Antibody Fv design against a putative gamma-glutamylcyclotransferase from Hahella

The surface that the antibody covered on this target, a putative gamma-glutamylcyclotransferase from Hahella, centred on a loop presenting a tryptophan, a threonine and a glutamate. It extended onto neighbouring strands and helices. All structures and effects on binding described here came from computation, and none was measured.

Target sequence: MFSAADSTIVIRTCALSTPLFCYGTLRHPHVMQRLLGWTPEASAARLPGYRCLQVVGKAYPGLWRDRNADCTGYLYHGLTQHDITRLDHYEGDDYVRRYCMVRTPGGGRLIAWVYLYRRPEKLTTRIWRYETFLRDSLVNYLGEL

Starting Fv: VH: QVQLVQSGAEVKKPGASVKVSCKASGYNVTNQFIHWVRQAPGQGLEYMGWIHLGRGDTNYAQKFQGRVTMTRDTSISTVYMEVRRLRSDDTAVYYCATPRGVDLVWGQGTLVTVSS VL: DIVMTQSPSSLSASVGDRVTITCRASQNIGNNLHWYQHEPGKAPKLLIYAGFVLKGGVTSRFSGSGSGTDFTLTISTLQPEDFATYYCLQYYTSPRTFGGGTKVDIK

Computed backbone of the complex, before any changes:
Amino acid sequence: MFSAADSTIVIRTCALSTPLFCYGTLRHPHVMQRLLGWTPEASAARLPGYRCLQVVGKAYPGLWRDRNADCTGYLYHGLTQHDITRLDHYEGDDYVRRYCMVRTPGGGRLIAWVYLYRRPEKLTTRIWRYETFLRDSLVNYLGEL
Amino acid sequence: QVQLVQSGAEVKKPGASVKVSCKASGYNVTNQFIHWVRQAPGQGLEYMGWIHLGRGDTNYAQKFQGRVTMTRDTSISTVYMEVRRLRSDDTAVYYCATPRGVDLVWGQGTLVTVSS
Amino acid sequence: DIVMTQSPSSLSASVGDRVTITCRASQNIGNNLHWYQHEPGKAPKLLIYAGFVLKGGVTSRFSGSGSGTDFTLTISTLQPEDFATYYCLQYYTSPRTFGGGTKVDIK
């Protein structure tokens, strides 16, 4: 049990699976709907110690370790093993899923799965912004799924 | 492909309770969060809370904490929303809804009339 | 609970008018805001999600702007089918909360 979770997060009282923190394209409910066949409920969260950067030539981001930064994203609860297998396949070999500590808006902390980027040489110095993805890349990205 | 079907209209006296059902059908409904929203005559939409169909955990809007209870029966993929100690201002159409992509799939609505 | 303050509560306008509706959140919600169009007796219709993204199939007369605490829905050239009630909805934290609504009536 992840006892570091804040008691103010009452929706997790009986959780049996580790939630997933998503900071990139998986934040979009339509992407999740297409990949999983259902839309998980999301809640806001932040991942301390990482900076979300653009990947050269890609619409999706990668994380860079930066102890003075944090990364905004969503938590998804209730994903099945089948769902996780499908997401692992979607992320492919350039990402690895690891445990990290995330923060909630109420100040709570909990352990979540995070897809960490394995190709730091492909990261730019430019911040990846979810708003920019929604504005500029989303339509083409959904079309290619 | 998810569908939500609600129980029929109810007429209740003040002080009574009402329990509205919402049956979910479709792919993977046991992982669905079912949201409840109501609209009183001449009023705006009012979010009430949610229940997770499979796990049974709940979250209530502050206004409804203490008077509303949500439960479920996983064997028939159905959630229930109960309002206790009914007042005339609880007269409303009650909707269940569940996310699909960026949108919601809505039940057909259940009119609850509380008359003195 | 996050309070969503919507204004105006109602307005009268003519076909062809530009209409602006605002919504203010009691705390920073990023872009976690939807705009709905609603007629009583029907399901709410999603127009704009994530503060500014037009839902597929929705006419480009609708646009959304803002982030953080202040959000705006704009109807550039009001049409007869646009006379309805409009709601913002935040989904940053549970519980989700609606604004009070803005009824757009024919002048």
């Amino acid at each position: 049990m992840f006892s570091a979770a804040d008691s103010t997060i009452v929706i997790r009282t009986c959780a049996l699976s580790t939630p997933l923190f998503c900071y990139g394209t998986l934040r979009h409910p339509h992407v999740m709907q297409r990949l999983l066949g259902w839309t998980p409920e999301a809640s806001a969260a932040r991942l301390p110690g990482y900076r979300c950067l653009q990947v050269v030539g890609k619409a999706y981001p990668g994380l860079w370790r930066d102890r003075n930064a944090d990364c905004t994203g969503y938590l998804y609860h209730g994903l099945t093993q089948h769902d996780i297998t499908r997401l692992d396949h979607y992320e492919g070999d350039d990402y690895v899923r690891r445990y990290c500590m995330v923060r909630t808006p109420g100040g709570g902390r909990l352990i979540a799965w995070v897809y960490l980027y394995r190709r730091p040489e492909k990261l730019t110095t430019r911040i990846w912004r979810y708003e920019t993805f929604l504005r500029d890349s989303l339509v083409n990205y959904l079309g290619e799924l | 492909q998810v569908q939500l079907v609600q129980s029929g209209a109810e007429v209740k006296k003040p002080g009574a309770s009402v329990k509205v059902s919402c049956k979910a059908s479709g792919y993977n409904v046991t992982n669905q969060f079912i949201h409840w929203v109501r609209q009183a005559p001449g009023q705006g939409l009012e979010y009430m809370g949610w229940i997770h169909l499979g796990r049974g955990d709940t979250n209530y809007a502050q206004k409804f904490q203490g008077r509303v209870t949500m439960t479920r029966d996983t064997s028939i993929s159905t959630v229930y929303m109960e309002v206790r100690r009914l007042r005339s201002d609880d007269t409303a159409v009650y909707y269940c809804a569940t996310p699909r992509g960026v949108d919601l799939v809505w039940g057909q609505g259940t009119l609850v009339t509380v008359s003195s | 609970d996050i309070v969503m303050t919507q204004s105006p509560s109602s307005l009268s306008a003519s076909v062809g008018d530009r209409v602006t509706i605002t919504c203010r959140a009691s705390q920073n919600i990023g872009n976690n805001l939807h705009w709905y169009q609603h007629e009583p007796g029907k399901a709410p219709k999603l127009l704009i999600y994530a503060g500014f993204v037009l839902k597929g199939g929705v006419t480009s007369r609708f646009s959304g702007s803002g982030s953080g605490t202040d959000f705006t829905l704009t109807i550039s050239t009001l049409q007869p089918e646009d006379f309805a009630t409009y709601y913002c909805l935040q989904y940053y934290t549970s519980p989700r909360t609606f604004g009070g609504g803005t009824k757009v009536d024919i002048k």

Residues are numbered sequentially along each chain, not by an antibody scheme. In the starting model, heavy-chain CDR-H1 and CDR-H3 lay along the target loop from G37 to E41, and light-chain CDR-L3 also reached E41. The light chain further covered target H28, A44, Y74 and P105, along with the helix bearing E131, L134 and R135. Each candidate was made from the baseline, meaning the best design up to that point, and compared with it.

1. Versus the baseline, the candidate with heavy-chain R55T and N59D was predicted to be a far weaker binder. In CDR-H2, R55 had only grazed target H77 and G78, and N59 had no stable contact. The candidate could not be placed on the target with confidence, and such sparse contacts do not explain why. Both changes made the loop more negative, which may have mattered. Neither was kept.

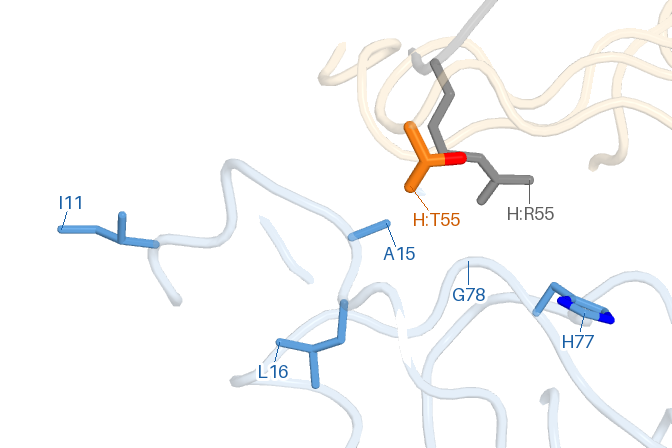
Heavy-chain R55T near target A15, H77 and G78, with the old side chain in gray, the new one in orange and target residues in blue. Each close-up shows one of several predicted models, with close polar atoms joined by dashes; only those that persist from model to model count as bonds in the text.

2. Introduced together, heavy-chain N31D and F33S were a large setback for predicted binding. In CDR-H1, N31 had rested against target W38 and F33 against target E41. No reliable pose emerged, and the pair was dropped. Serine offers little of a phenyl ring's packing surface, and aspartate added negative charge to a loop facing a glutamate, so either could have contributed.

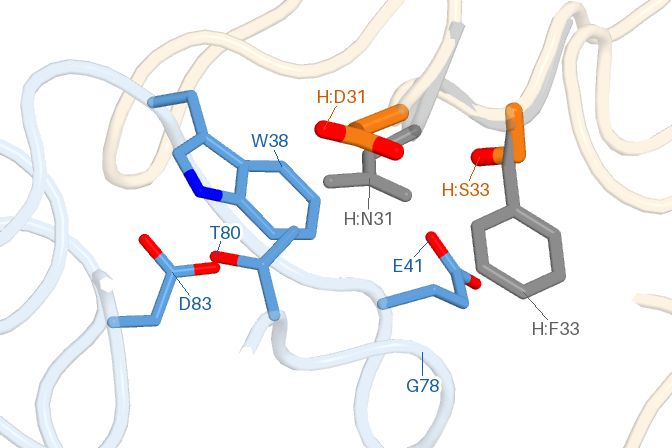
Heavy-chain N31D and F33S, overlaid on the baseline pose, with target W38, E41 and D83.

3. With heavy-chain Q32R and P99A and light-chain T93V introduced, the computed affinity fell sharply. Heavy-chain Q32 had brushed target W38 and T39, heavy-chain P99 had packed against T39, and light-chain T93 had met target P105. The new pose was too uncertain to show what replaced these contacts, and the loss could not be assigned to any one change. The baseline stood.

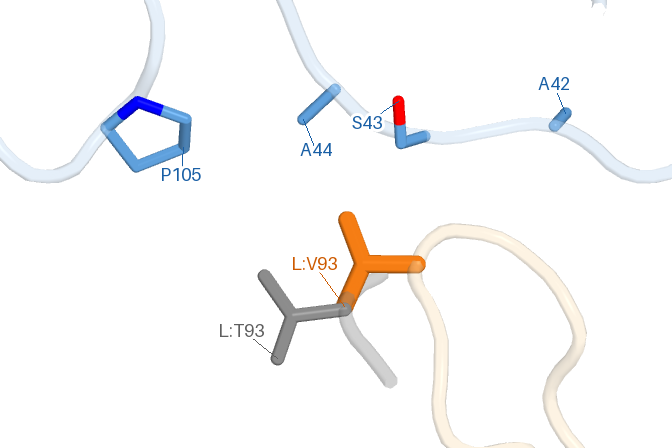
Light-chain T93V with target A42, S43, A44 and P105.

4. Scoring heavy-chain W50P with light-chain Y92Q suggested much poorer predicted binding. Y92 in CDR-L3 had laid its ring against target A44 and P105, a nonpolar patch that a flexible, polar glutamine might cover less well. Heavy-chain W50 had no lasting target contact, but proline there could have distorted the base of CDR-H2. The candidate lacked a dependable pose and was discarded.

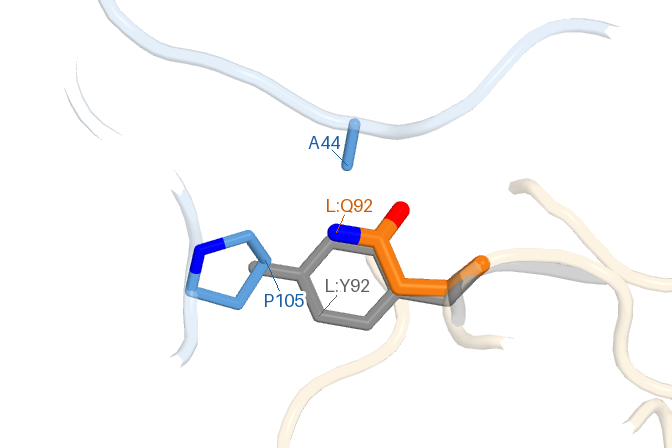
Light-chain Y92Q, overlaid on the baseline pose, with target A44 and P105.

5. The candidate with heavy-chain N28T and light-chain T93G showed far poorer modelled binding. Heavy-chain N28 had touched target W38, and light-chain T93 had touched target P105. Glycine removed the latter side chain and may have loosened CDR-L3, although its effect was not separated from that of N28T. No new contacts could be trusted, and neither change was retained.

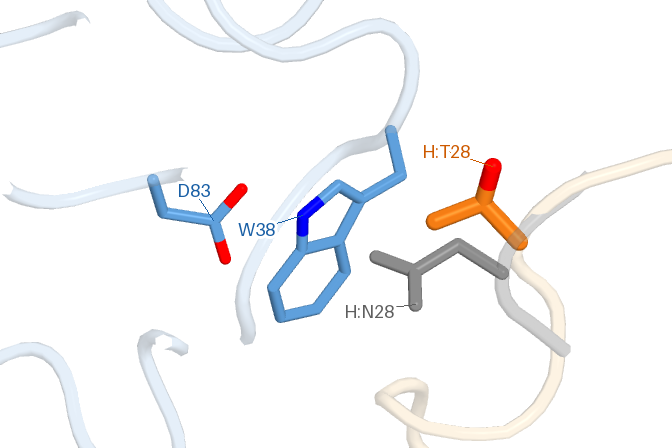
Heavy-chain N28T, overlaid on the baseline pose, with target W38 and D83.

6. Against the baseline, the candidate with heavy-chain Y27R and G101L was expected to bind far more weakly. Y27 in CDR-H1 had covered target G37 and W38, while G101 in CDR-H3 had made a backbone hydrogen bond to target T39. Glycine lets a backbone approach closely, so leucine may have crowded that bond, and arginine may have been a poor substitute for the ring. The placement was uncertain, and the pair was set aside.

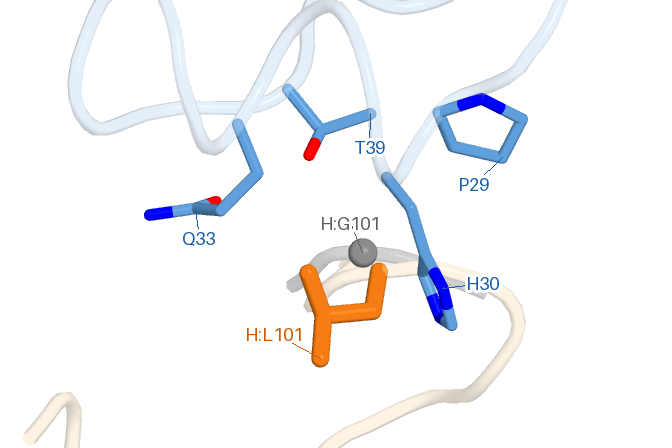
Heavy-chain G101L with target P29, H30, Q33 and T39.

7. In this binder, heavy-chain Y27R with R100G was a major setback for computed binding. The tyrosine that had met target G37 and W38 was again removed, along with a CDR-H3 arginine that had lightly touched target Q33 and T39. No convincing pose was found, and the baseline was unchanged. Two losses cast suspicion on Y27R, though it was never tested alone.

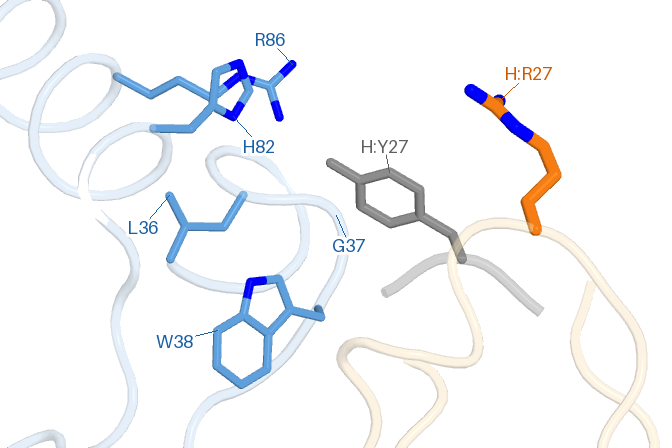
Heavy-chain Y27R with target L36, G37, W38 and R86.

8. With heavy-chain H35R and light-chain R96Y in place, predicted affinity dropped steeply. Both original residues had held target E41, heavy-chain H35 by a hydrogen bond and light-chain R96 by a salt bridge. Tyrosine cannot supply that positive charge, and the new heavy-chain arginine apparently did not compensate, perhaps because a salt bridge needs suitable geometry as well. The candidate had no reliable pose and was dropped.

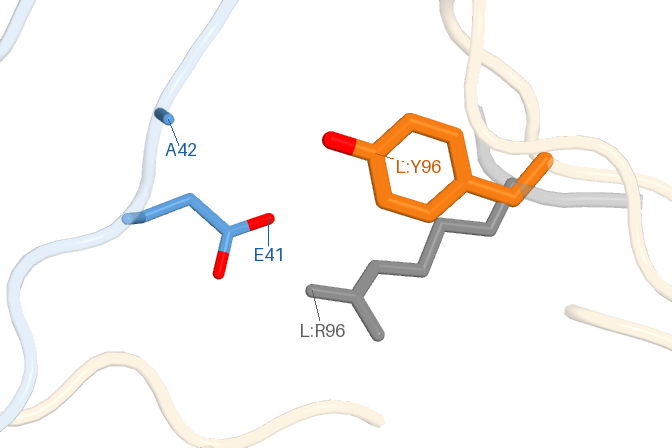
Light-chain R96Y, overlaid on the baseline pose, with target E41 and A42.

9. Modelling heavy-chain N28G, Q32R and P99A together suggested much poorer binding. All three original residues had lain against target W38 or T39, Q32 only lightly. As in candidate 3, which shared Q32R and P99A, the pose was unresolved. A long, charged arginine might have fitted badly beside this target loop, but neither candidate isolated it. The baseline remained.

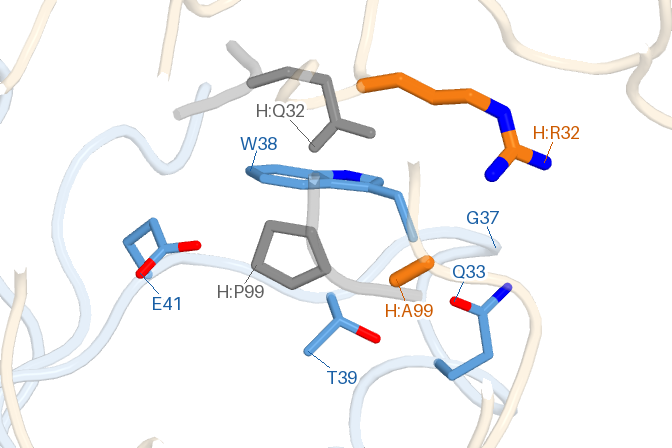
Heavy-chain P99A and Q32R with target Q33, W38, T39 and E41.

10. The candidate with heavy-chain G101K and light-chain Y92L showed much weaker predicted binding. It placed a long side chain where glycine had hydrogen-bonded to target T39, and removed the ring from target A44 and P105. No trustworthy pose resulted, and the pair was not kept. With candidates 4 and 6, this was consistent with a need for the glycine, the tyrosine or both.

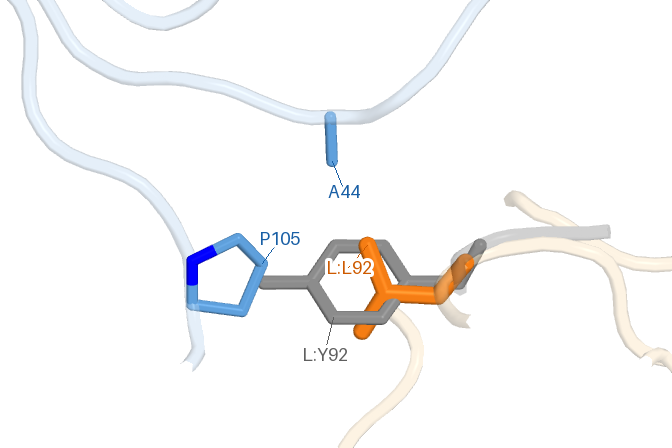
Light-chain Y92L, overlaid on the baseline pose, with target A44 and P105.

11. Compared with the baseline, the candidate with heavy-chain H35R and D57M and light-chain V53W was computed to be a far weaker binder. Heavy-chain H35 had hydrogen-bonded to target E41, heavy-chain D57 had no steady partner, and light-chain V53 had sat against target L134. Arginine and tryptophan may have been too bulky for the two contact sites, but the pose was too doubtful to confirm this. All three changes were discarded.

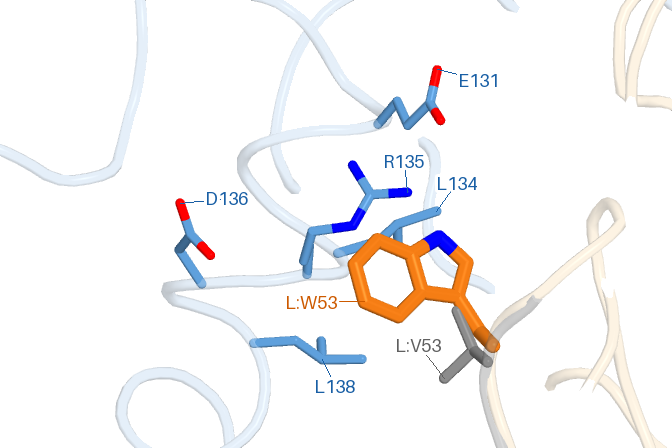
Light-chain V53W, overlaid on the baseline pose, with target E131, L134, R135 and L138.

12. Introduced together, heavy-chain H52N and P99A and light-chain N32D were a large improvement for predicted binding. In CDR-L1, D32 kept the asparagine's packing and hydrogen bond with target Y74, and a carboxylate may accept that bond more strongly than an amide. Heavy-chain A99 still packed against target T39, and heavy-chain position 52 had no stable contact before or after. Elsewhere, heavy-chain N28 gained a hydrogen bond to the backbone of target L36, while heavy-chain F33 and R55 gained packing against target W38 and G78, respectively. The loops may have settled differently, but no single change could be credited. P99A had also appeared in two losing candidates, so those losses had not ruled it out. This candidate became the baseline.

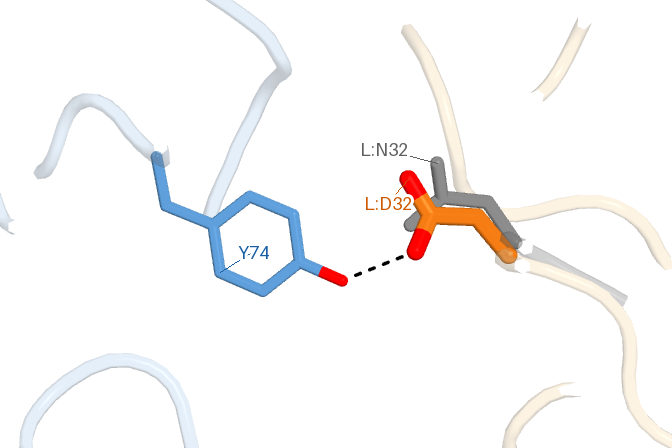
Light-chain N32D with target Y74.

13. With heavy-chain N28G and light-chain K55N introduced, the modelled affinity rose. Heavy-chain G28 lost the hydrogen bond to the backbone of target L36 and made no lasting contact instead. Light-chain position 55, in CDR-L2, had no steady partner as either lysine or asparagine. The contacts do not explain the gain, though that hydrogen bond appeared dispensable. Both changes were carried into the new baseline.

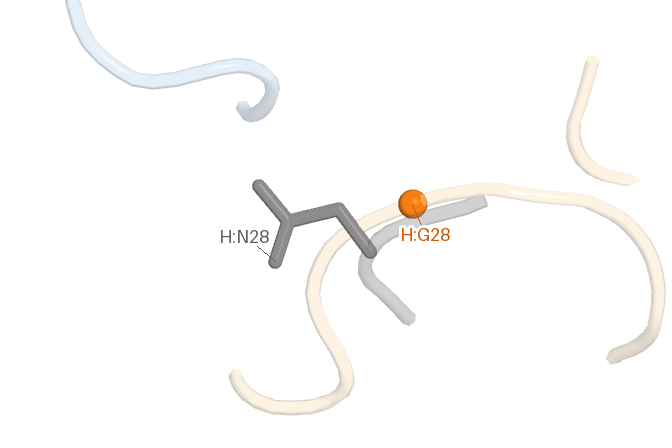
Heavy-chain N28G, with the old binder overlaid on the new pose and no target residue near enough to draw.

14. Scoring heavy-chain A99G with light-chain Y91L pointed to far poorer predicted binding. Heavy-chain A99 had packed against target T39, whereas light-chain Y91 had only skimmed target A42 and Y74. Proline and alanine both offered T39 a small nonpolar surface, which glycine lacks. Losing the tyrosine might also have unsettled CDR-L3. The candidate could not be reliably positioned and was dropped.

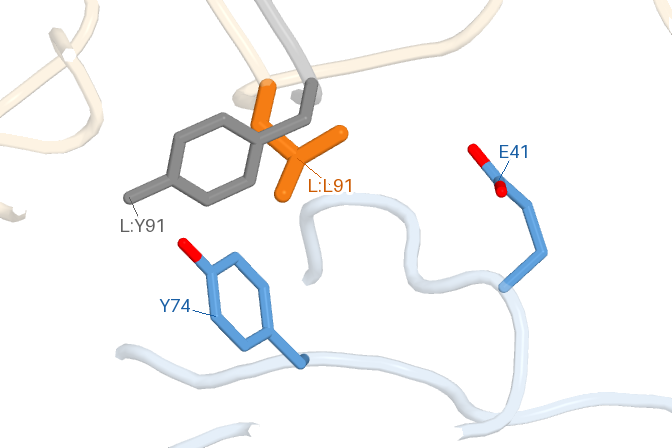
Light-chain Y91L with target E41 and Y74.

15. The candidate with heavy-chain V29G, D57Y and R100G showed much poorer computed binding. In the baseline, heavy-chain R100 had rested against target Q33, heavy-chain D57 had grazed target T13, and heavy-chain V29 had no stable contact. Two new glycines could have loosened CDR-H1 and CDR-H3, besides removing the arginine's packing. As with the earlier candidate containing R100G, no dependable pose emerged, and the baseline stood.

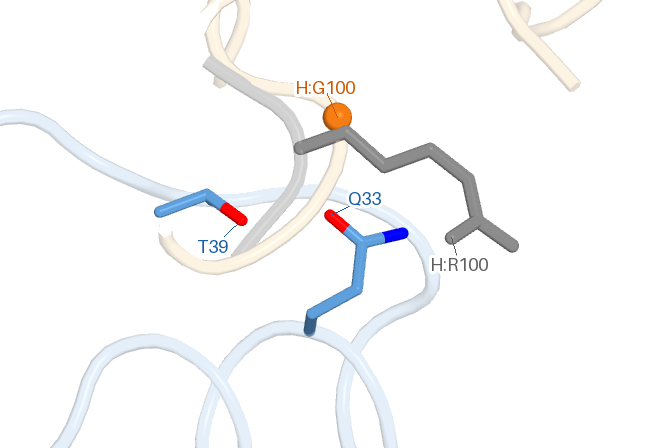
Heavy-chain R100G, overlaid on the baseline pose, with target Q33 and T39.

16. Versus the baseline, the candidate with heavy-chain F33Y and R55L was predicted to bind about equally well. Heavy-chain Y33 preserved the ring's packing against target W38, P40 and E41, and added a hydrogen bond to the backbone of target H77. Heavy-chain L55 still met target G78 but exchanged target T13 for A15. The new bond may only have repaid the cost of taking a hydroxyl out of water, or the two changes may have offset each other. Neither was carried forward.

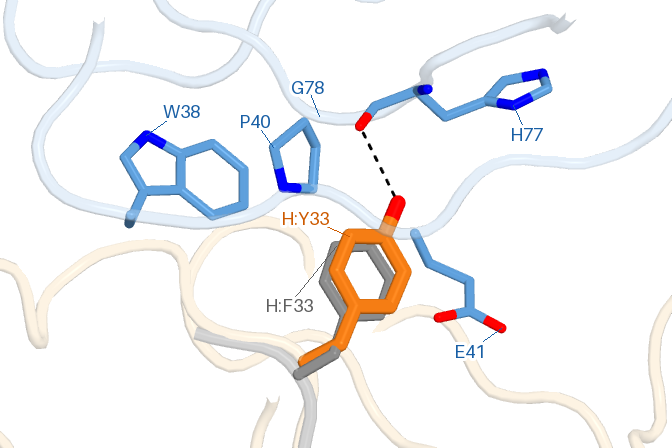
Heavy-chain F33Y with target W38, P40, E41 and H77.

17. In this binder, heavy-chain N31E and F33L with light-chain Y91W were a large setback for expected binding. Heavy-chain N31 had touched target W38 and hydrogen-bonded to the backbone of target G78, and heavy-chain F33 had spanned target W38, P40 and E41. Light-chain Y91 had made only glancing contact with target A42 and Y74. A longer, charged glutamate, the loss of a flat ring or the bulk of tryptophan could each have spoiled the fit. The pose was uncertain, and the changes were not kept.

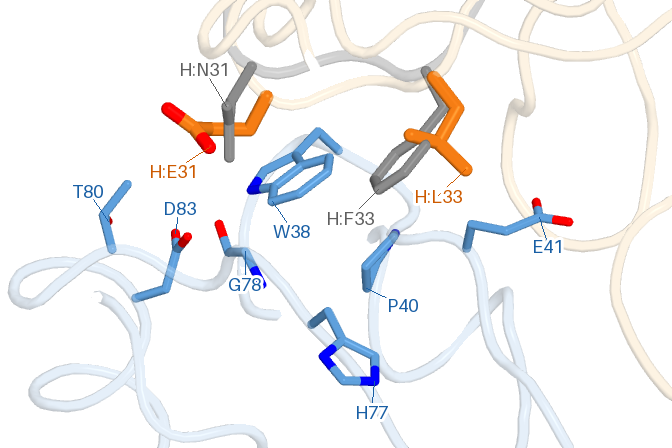
Heavy-chain N31E and F33L, overlaid on the baseline pose, with target W38, P40, E41 and G78.

The best design overall was candidate 13, which carried heavy-chain N28G, H52N and P99A and light-chain N32D and K55N. It was predicted to bind far better than the starting Fv, and its interface was modelled with confidence.

Final Fv: VH: QVQLVQSGAEVKKPGASVKVSCKASGYGVTNQFIHWVRQAPGQGLEYMGWINLGRGDTNYAQKFQGRVTMTRDTSISTVYMEVRRLRSDDTAVYYCATARGVDLVWGQGTLVTVSS VL: DIVMTQSPSSLSASVGDRVTITCRASQNIGNDLHWYQHEPGKAPKLLIYAGFVLNGGVTSRFSGSGSGTDFTLTISTLQPEDFATYYCLQYYTSPRTFGGGTKVDIK

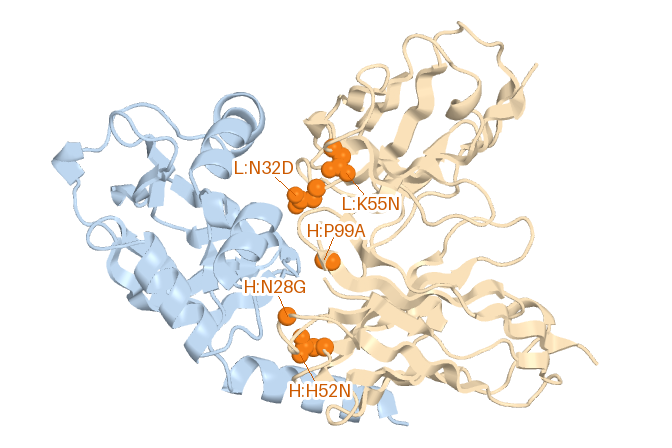
The whole final complex, with the target in pale blue, the binder in pale orange and side chains that differ from the start as orange spheres.

On the central target loop, the predictions favored an aromatic ring, phenylalanine or tyrosine, at heavy-chain position 33 over target W38, P40 and E41. Alongside it, the best design used a short amide, heavy-chain N31, against target W38 and G78, and a positive charge, light-chain R96, against target E41. CDR-H3 approached through small residues, with heavy-chain A99 against target T39 and heavy-chain G101 making backbone hydrogen bonds to target Q33 and T39. Heavy-chain R100 added packing against target Q33, as did heavy-chain V102 against target P29 and H30.

Around that centre, the favored design had hydrogen-bonding side chains at light-chain D32 and Y49, facing target Y74 and H28, respectively. Light-chain Y92 and T93 covered the patch formed by target A44 and P105, and hydrophobic light-chain F52 and V53 lay on the helix around target L134.

The predictions disfavored candidates that put a large side chain at heavy-chain position 101, removed the aromatic rings at the interface, disturbed the partners of target E41, or reduced heavy-chain positions 99 or 100 to glycine. Candidates with arginine at heavy-chain positions 27, 32 or 35 also fared badly. Because every candidate combined several changes, these cautions are inferences about individual positions.